The target is the small ribosomal subunit protein bS6 from Chloroflexota.

Target sequence: MEVLLREYELAVVIRPDLGEEELPEALERVRRLVTSRGGEIVKEDQWGKRRLAYPIGKHLEGNYLISEVKLPPERIKDIESGLHISEEVLRHILIRKDD

Starting binder sequence: GKWTYYFDNLGDSDSDAEITITPIKGGKVLIEYYKDGKLIESITASNSSAGIFSALKKLAKKLRKKPKYFNKKSQKSFEDDVAFIIEIRNR

Backbone model:
Amino acid sequence: MEVLLREYELAVVIRPDLGEEELPEALERVRRLVTSRGGEIVKEDQWGKRRLAYPIGKHLEGNYLISEVKLPPERIKDIESGLHISEEVLRHILIRKDD
Amino acid sequence: GKWTYYFDNLGDSDSDAEITITPIKGGKVLIEYYKDGKLIESITASNSSAGIFSALKKLAKKLRKKPKYFNKKSQKSFEDDVAFIIEIRNR
């Protein structure tokens, strides 16, 4: 019997200095990080490369990926930890919306 | 509806921090900072990007008075995340 999934928005900023083939691979790793931990990706919105509101390390830009996801609430820490150690991810934020 | 923001506490890997933003009467929101599931501080604000941004900065000032739950690393990460939250909400 599976645990109920809740809806979240996951915003991820990926380092800007990836090549044309490297960026799709980085995006796929983020997707797999979510799905391998029991999540479902409902929608992705690639904002593309944008200037950061503030620098992260030496980077002034980042590739923004904004996803609507369904996650088991008990796996949030696992997902955040995976994103935290990912070399290509400059920052992330997970948002739960309750109606 | 209520919004819960889960922060990445790079300098405090053994604990979790959350901010909730909950609509309340009068066109306002209640903003609450939780650490490890415990409510640490709260503030109300106008339900607008500017009001929330200002309130989050004031909340950080209140939290600095409670260093057990909000250290220097938490403050820097919080300020960075506030800008990120505003950018996401303004989409």
């Amino acid at each position: 019997m599976e645990v109920l999934l809740r809806e979240y928005e996951l915003a991820v900023v990926i380092r800007p200095d990836l090549g044309e083939e490297e960026l799709p691979e980085a995006l796929e790793r983020v997707r797999r990080l979510v799905t391998s931990r029991g999540g479902e990706i409902v929608k992705e919105d690639q904002w593309g490369k944008r200037r950061l509101a503030y620098p992260i390390g030496k980077h002034l830009e980042g590739n923004y990926l904004i996803s609507e996801v369904k996650l088991p609430p008990e796996r949030i820490k696992d997902i955040e930890s995976g994103l935290h150690i990912s070399e290509e991810v400059l920052r992330h934020i997970l948002i739960r919306k309750d109606d | 509806g209520k919004w819960t923001y889960y922060f990445d506490n790079l300098g405090d890997s053994d604990s979790d921090a959350e901010i909730t933003i909950t609509p309340i009467k009068g066109g306002k929101v209640l903003i609450e900072y939780y650490k490890d599931g415990k409510l640490i501080e709260s503030i109300t604000a106008s339900n607008s990007s500017a009001g929330i941004f200002s309130a989050l900065k004031k909340l950080a000032k209140k939290l600095r008075k409670k260093p057990k739950y909000f250290n220097k690393k938490s403050q820097k990460s919080f300020e960075d995340d506030v800008a990120f939250i505003i950018e996401i909400r303004n989409r």

All structures and binding outcomes here are computed, and none has been measured.

## Mutant 1

The binder takes T to F at position 4 and Y to K at 6 in its first strand, plus L to I at 10 and D to Q at 16 in the following loop. The starting design has no reliable placement on the target, so the old residues have no known partners.

This mutant is predicted to bind worse. It also lacks a dependable pose, leaving no contacts to explain the decline.

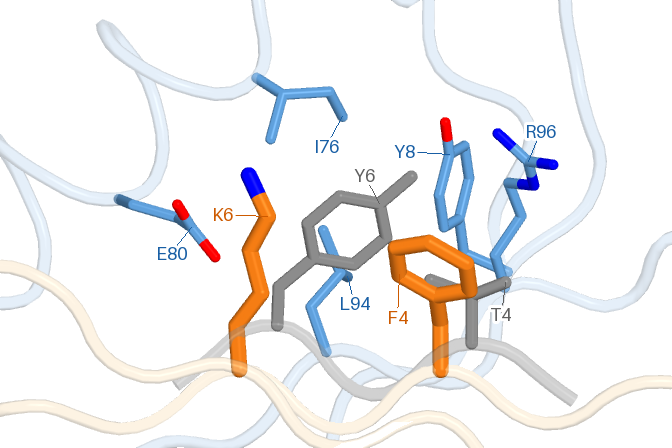
Y to K at 6 and T to F at 4 near target Y8, L94 and R96, with old side chains gray, new ones orange and target residues blue. In every panel, a dashed line is a polar contact in that particular model; the description keeps to bonds found in a majority of the models.

## Mutant 2

The starting design, still unplaced, receives K to R at position 2, L to R at 10, D to L at 80 and R to N at 91.

Predicted binding is about the same, so the mutations are not kept. A pose does emerge: binder R2 pairs its backbone with target D98, R10 hydrogen-bonds to target H84 and the L90 backbone, L80 rests against target Y54 and R91, and N91 meets target W47.

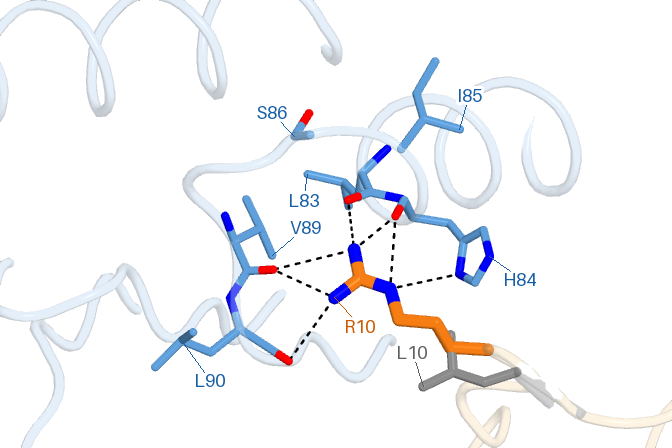
L to R at 10, with target H84, L90 and their neighbors.

## Mutant 3

Y to H at position 5, in the first strand, accompanies E to F at 87, in the second helix. Neither original residue has an established contact.

The result is expected to be a weaker binder than the start. Its placement is uncertain, so the cause is unclear.

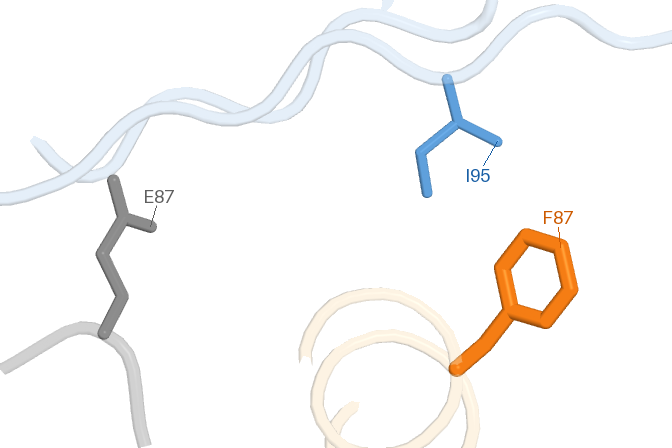
E to F at 87 near target I95, with the old binder overlaid on the new pose.

## Mutant 4

The mutations are K to S at position 2, near the binder's N terminus, and F to W at 84, in its second helix, both without known partners.

The modelled interface deteriorates. No trustworthy pose appears that could show which mutation is responsible.

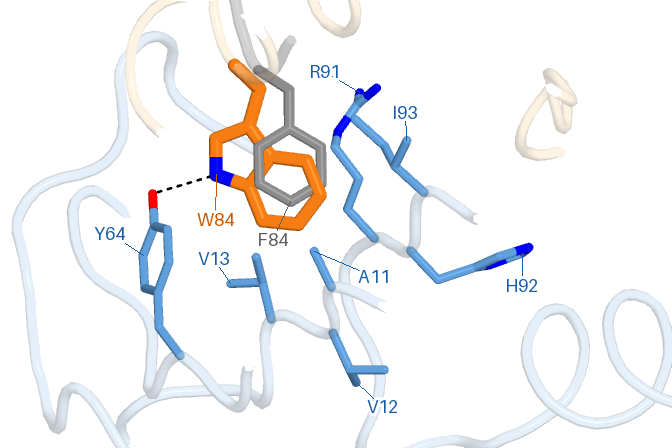
F to W at 84 among target A11, V13, Y64 and I93.

## Mutant 5

G to S at position 11, in a loop, is paired with Q to L at 75, in the second helix, again on the unplaced starting design.

Predicted binding is essentially unchanged. Neither new side chain keeps a consistent hold on the target, and the start remains the working design.

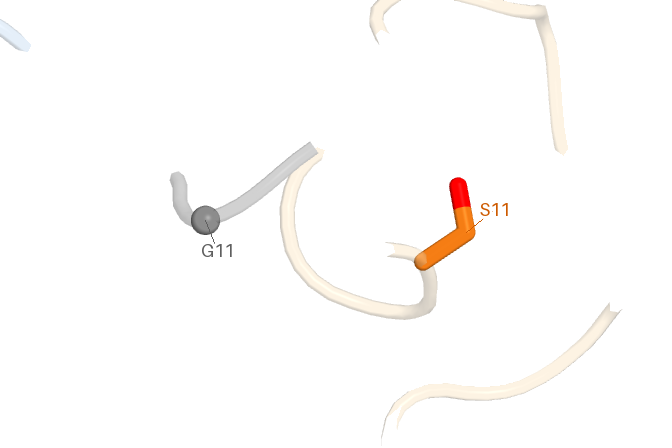
G to S at 11, with the old binder overlaid on the new pose and no target residue close enough to draw.

## Mutant 6

A single mutation, D to N at position 81, replaces an acid in the second helix that has no defined contacts.

This mutant is predicted to bind better and becomes the working design. It has a defined pose, in which binder N81 only grazes target R91, H92 and I93. Such light contact hardly explains the gain. Possibly a neutral amide is easier than a charged carboxylate to shield from water beside I93, letting the helix settle.

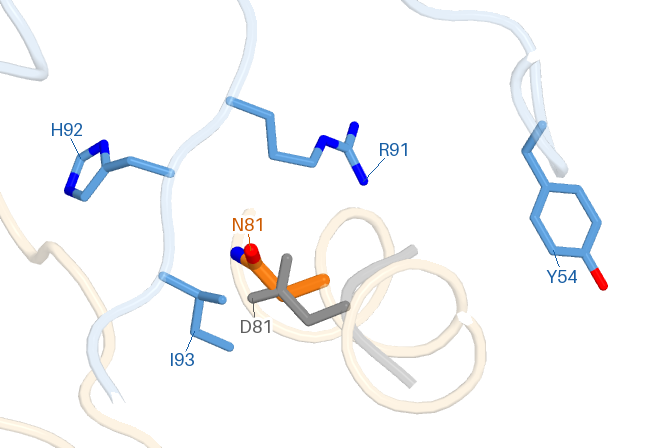
D to N at 81, with target Y54, R91, H92 and I93.

## Mutant 7

The binder takes K to L at position 2, Y to F at 5, D to E at 8 and I to L at 88. K2 pairs its backbone with target D98, Y5 lies on target I93 and I95, and D8 touches target H92 and hydrogen-bonds to H84. I88 sits against target A11, W47 and I95.

A much weaker binder is expected, and the pose becomes unreliable. Even mostly conservative mutations may be too much when several contact sites change together, though none can be singled out.

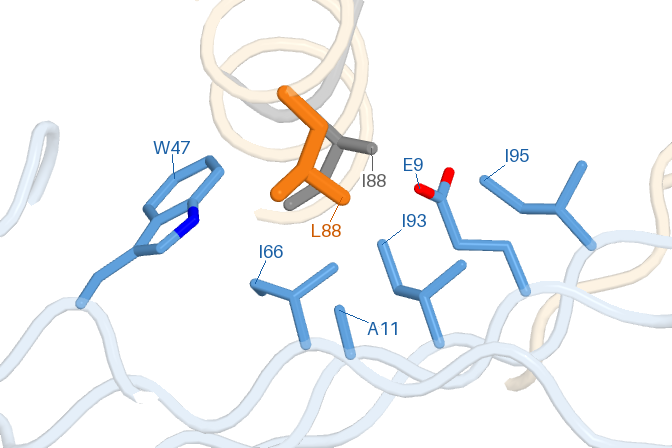
I to L at 88 among target A11, W47, I93 and I95.

## Mutant 8

Y to E at position 5 comes with F to L at 84. Binder Y5 covers target I93 and I95, while F84 nestles among target A11, V13, R91, H92 and I93.

The modelled interface deteriorates sharply, and the binder loses its defined placement. Putting a charge against isoleucines is a plausible cause, but the smaller side chain at 84 is not tested separately.

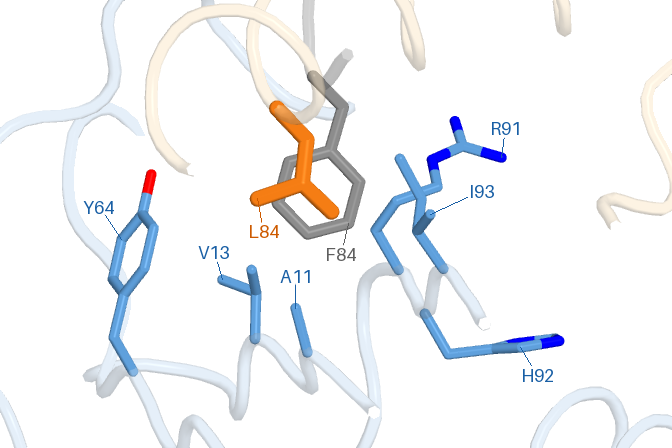
F to L at 84 beside target A11, V13, R91 and I93.

## Mutant 9

This mutant has T to D at position 4, L to N at 10, F to W at 53 and D to Q at 80. Binder T4 pairs its backbone with target R96, and L10 touches target S81 and H84. F53, in the first helix, leans on target Y54, and D80 has a backbone hydrogen bond to target R91.

It is predicted to bind far worse, with no dependable pose. Aspartate is a poor strand former and may loosen the pairing at position 4, although any of the mutations could contribute.

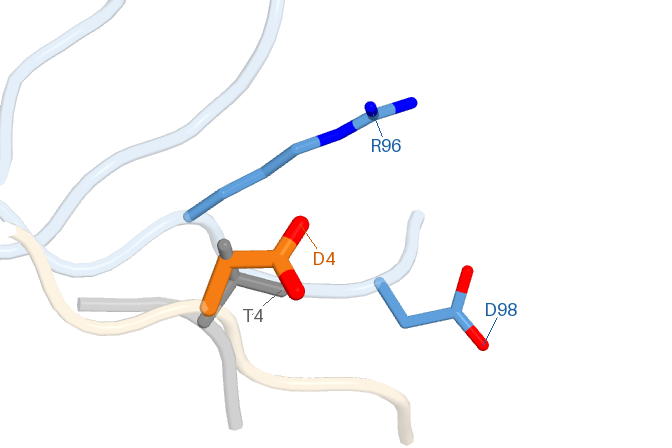
T to D at 4, with target R96 and D98.

## Mutant 10

The second helix receives V to A at position 82 and E to N at 87. V82 has no lasting target contact. E87 touches target A53 and hydrogen-bonds to its backbone and to target Y64.

The modelled interface improves, and both mutations enter the working design. A82 stays clear of the target. N87 keeps those hydrogen bonds, adds one to the target Y54 backbone and packs against L52 and Y64. Binder D80 gains a salt bridge to target R91 and I86 reaches target Y54, while D8 loses its bond to target H84. The shorter, neutral residue at 87 may let the helix sit closer, though its effect is not isolated.

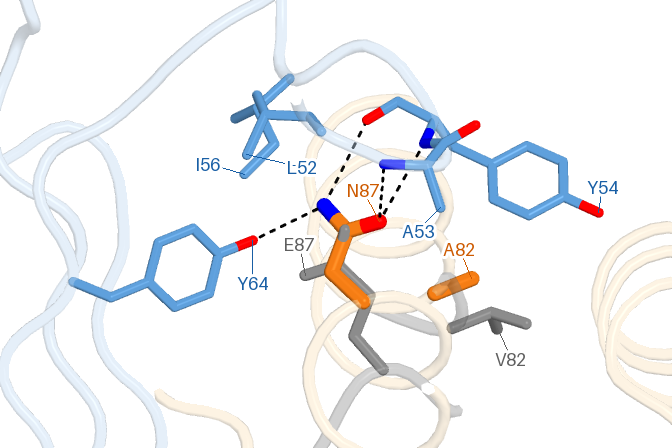
E to N at 87 and V to A at 82, with target L52, A53, Y54 and Y64.

## Mutant 11

K to L at position 2 is combined with W to D at 3. Binder K2 makes its backbone bond to target D98, and W3 lies over target I95 and K97.

Binding is predicted to be much worse. Neither new residue stays in contact, and binder D16 loses a salt bridge to target K77. The end of the strand probably peels away, perhaps because aspartate suits neither a strand nor the surface of I95. L2 also featured in mutant 7 and may share the blame.

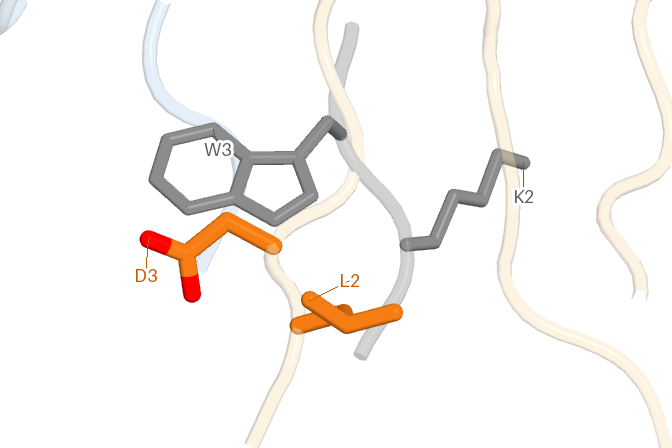
K to L at 2 and W to D at 3, with the old binder overlaid on the new pose and no target residue close enough to draw.

## Mutant 12

The mutations are Y to F at position 5, L to Q at 10, D to Q at 16 and I to R at 86. Binder Y5 contacts target I93 and I95, L10 touches target H84, D16 forms the salt bridge to target K77, and I86 rests on target Y54.

This is expected to be a weaker binder. F5 preserves the packing, and Q16 still touches K77 while hydrogen-bonding to target E80, but Q10 and R86 drift off the target. Losing those nonpolar contacts and the salt bridge may account for the decline.

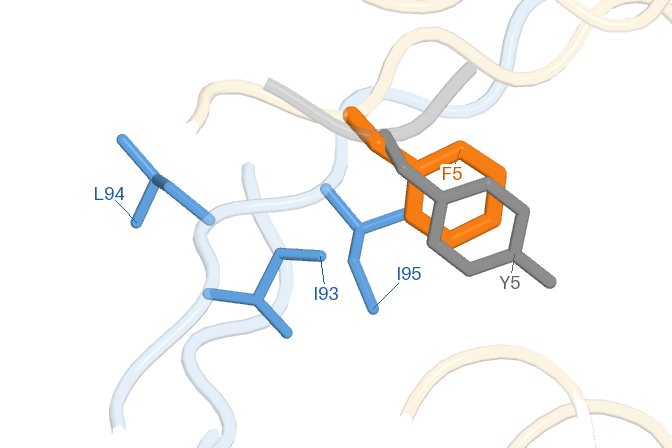
Y to F at 5, with target I93, L94 and I95.

## Mutant 13

The only mutation is I to L at position 86, where the binder's second helix meets target Y54.

The mutant is predicted to bind worse. L86 still touches Y54, and binder N81 even gains a hydrogen bond to target R91, so the contacts do not explain the result. Isoleucine's branching close to the backbone may simply fit this spot better.

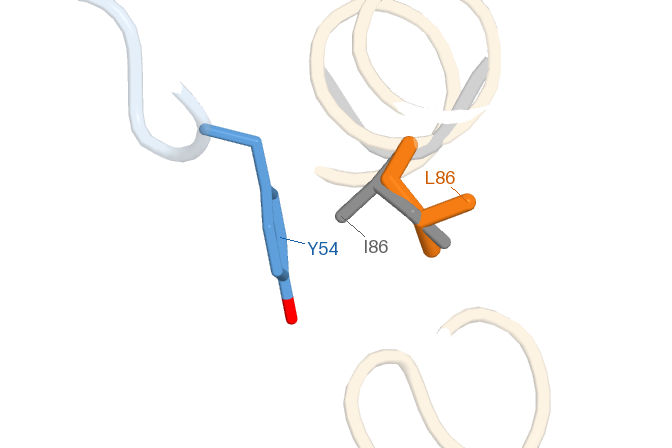
I to L at 86 beside target Y54.

## Mutant 14

Y to V at position 5 is joined by A to I at 50, in the first helix. Binder Y5 spans target I93 and I95, and A50 just brushes target Y54.

The modelled interface deteriorates. V5 reaches the same isoleucines, but I50 makes no steady contact, and binder N87 loses its bond to the target Y54 backbone. Valine may cover the patch less fully than a ring, or the extra bulk at 50 may shift the helices.

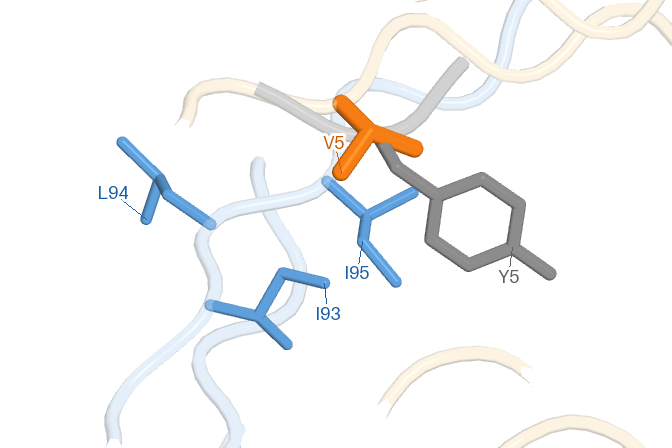
Y to V at 5, with target I93, L94 and I95.

## Mutant 15

The binder takes W to T at position 3 and N to A at 87. W3 lies on target I95 and K97. N87 packs against target L52 and Y64 and hydrogen-bonds to Y64 and the backbone of A53 and Y54.

A stronger binder is expected, and this becomes the working design. T3 only skims target I95 through K97, and A87 lightly touches target W47 and L52. Binder K2 now packs against target D98, and N81 engages target R91 and I93, while F7 and I85 let go of I93. The tryptophan and N87's hydrogen bonds are thus dispensable in this combination. Threonine favors strands and alanine favors helices, so each may steady its own segment.

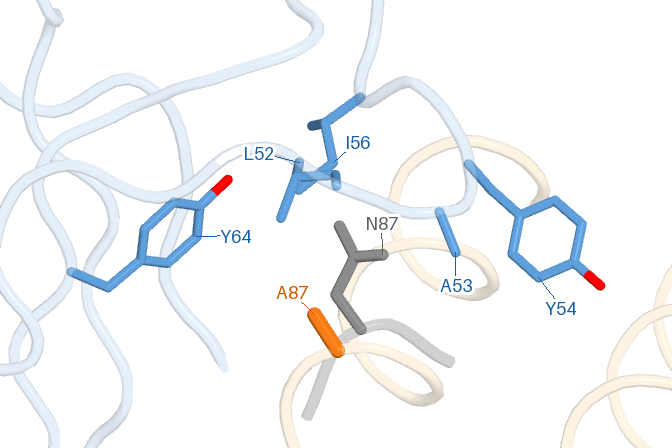
N to A at 87, with target L52, A53, Y54 and Y64.

## Mutant 16

This mutant carries N to H at position 81, A to S at 87, I to M at 88 and R to H at 91. Binder N81 hydrogen-bonds to target R91 and touches I93, A87 grazes target W47 and L52, and I88 packs against target A11, I93 and I95. Binder R91 rests on target W47 and forms a salt bridge with E9, though it is also near the positive K97.

It is predicted to bind far worse. H81 bonds to the target H92 backbone instead, S87 barely reaches W47, and M88 trades I93 for W47 and I66. H91 keeps W47 but loses the salt bridge. Binder D8 and S77 also lose hydrogen bonds to target H92 and R91, respectively. Disruption of these polar contacts is a likely cause.

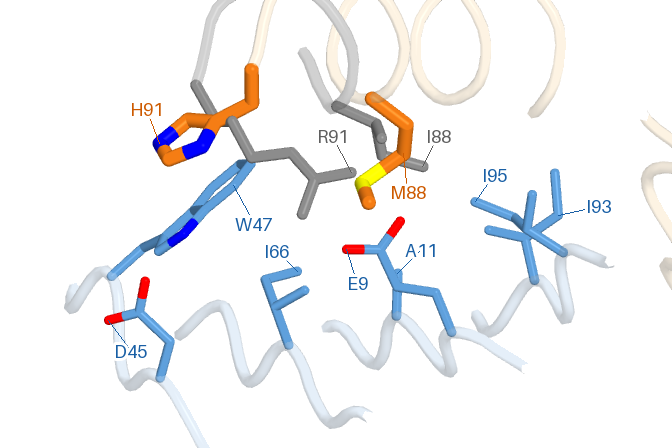
I to M at 88 and R to H at 91, with target E9, A11, W47, I66 and I95.

## Mutant 17

The mutations are D to N at position 8, D to E at 16, F to Y at 53 and F to L at 84. Binder D8 hydrogen-bonds to target H92, D16 pairs with target K77, and F53 leans on target Y54. F84 fills a broad pocket that includes target A11, V13, I56, Y64 and I93.

The modelled interface improves, and all four mutations are kept. N8 hydrogen-bonds to target E80, E16 only brushes K77, and Y53 stays on Y54. L84 holds a smaller part of the pocket, including V13, Y64 and I93. Binder N9 gains hydrogen bonds to target R91 and H92, and F7 returns to I93. Removing the negative charge near E80 may help the loop settle. Leucine's acceptance at 84 also suggests that E5 was the main problem in mutant 8, although the backgrounds differ.

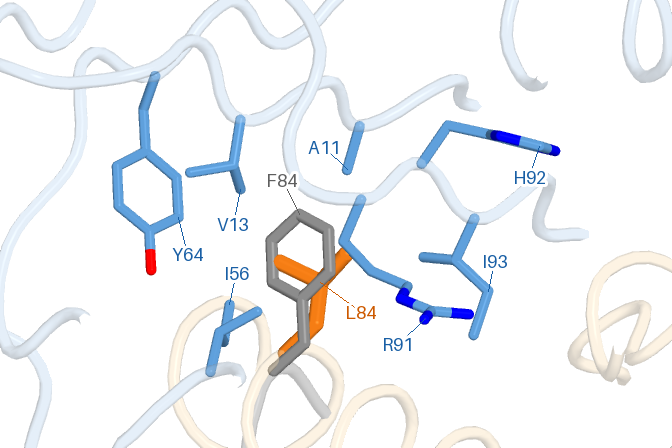
F to L at 84 among target A11, V13, Y64, R91 and I93.

## What the predictions favor

Mutant 17 is the best design overall, with a confidently modelled interface and far better predicted binding than the start.

Final binder sequence: GKTTYYFNNLGDSDSEAEITITPIKGGKVLIEYYKDGKLIESITASNSSAGIYSALKKLAKKLRKKPKYFNKKSQKSFEDNAALIIAIRNR

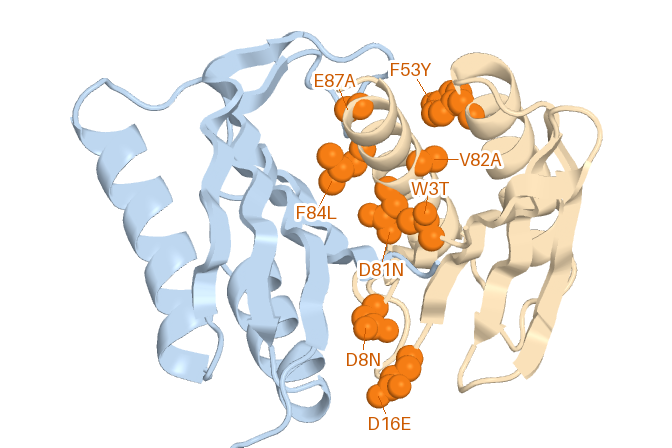
The whole final complex, with the target pale blue, the binder pale orange and side chains that differ from the start as orange spheres.

The predictions favor a binder strand whose backbone, at positions 2, 4 and 6, pairs with target D98, R96 and L94. Beside it, Y5 and F7 cover the hydrophobic patch of target I93 and I95. Threonine suffices at 3, whereas mutants with acids at 3, 4 or 5, or leucine at 2, all fare much worse in the models, always alongside other mutations.

The second helix supplies nonpolar side chains to the target's sheet: leucine or phenylalanine at 84 for V13, Y64 and I93, and isoleucine at 85 and 88 for I93, A11 and I95. Target Y54 is met by an aromatic residue at 53 and by isoleucine at 86, where even leucine is predicted to bind worse. Alanine is enough at 87.

Among polar contacts, the favored arrangement has binder D80 and N81 engaging target R91, N9 bonding to target R91 and H92, and a neutral N8 facing target E80. Arginine at binder position 91 seems worth keeping, though it is never changed alone. Aspartate at 81 is best avoided, as its replacement by asparagine is the one predicted gain traced to a single mutation.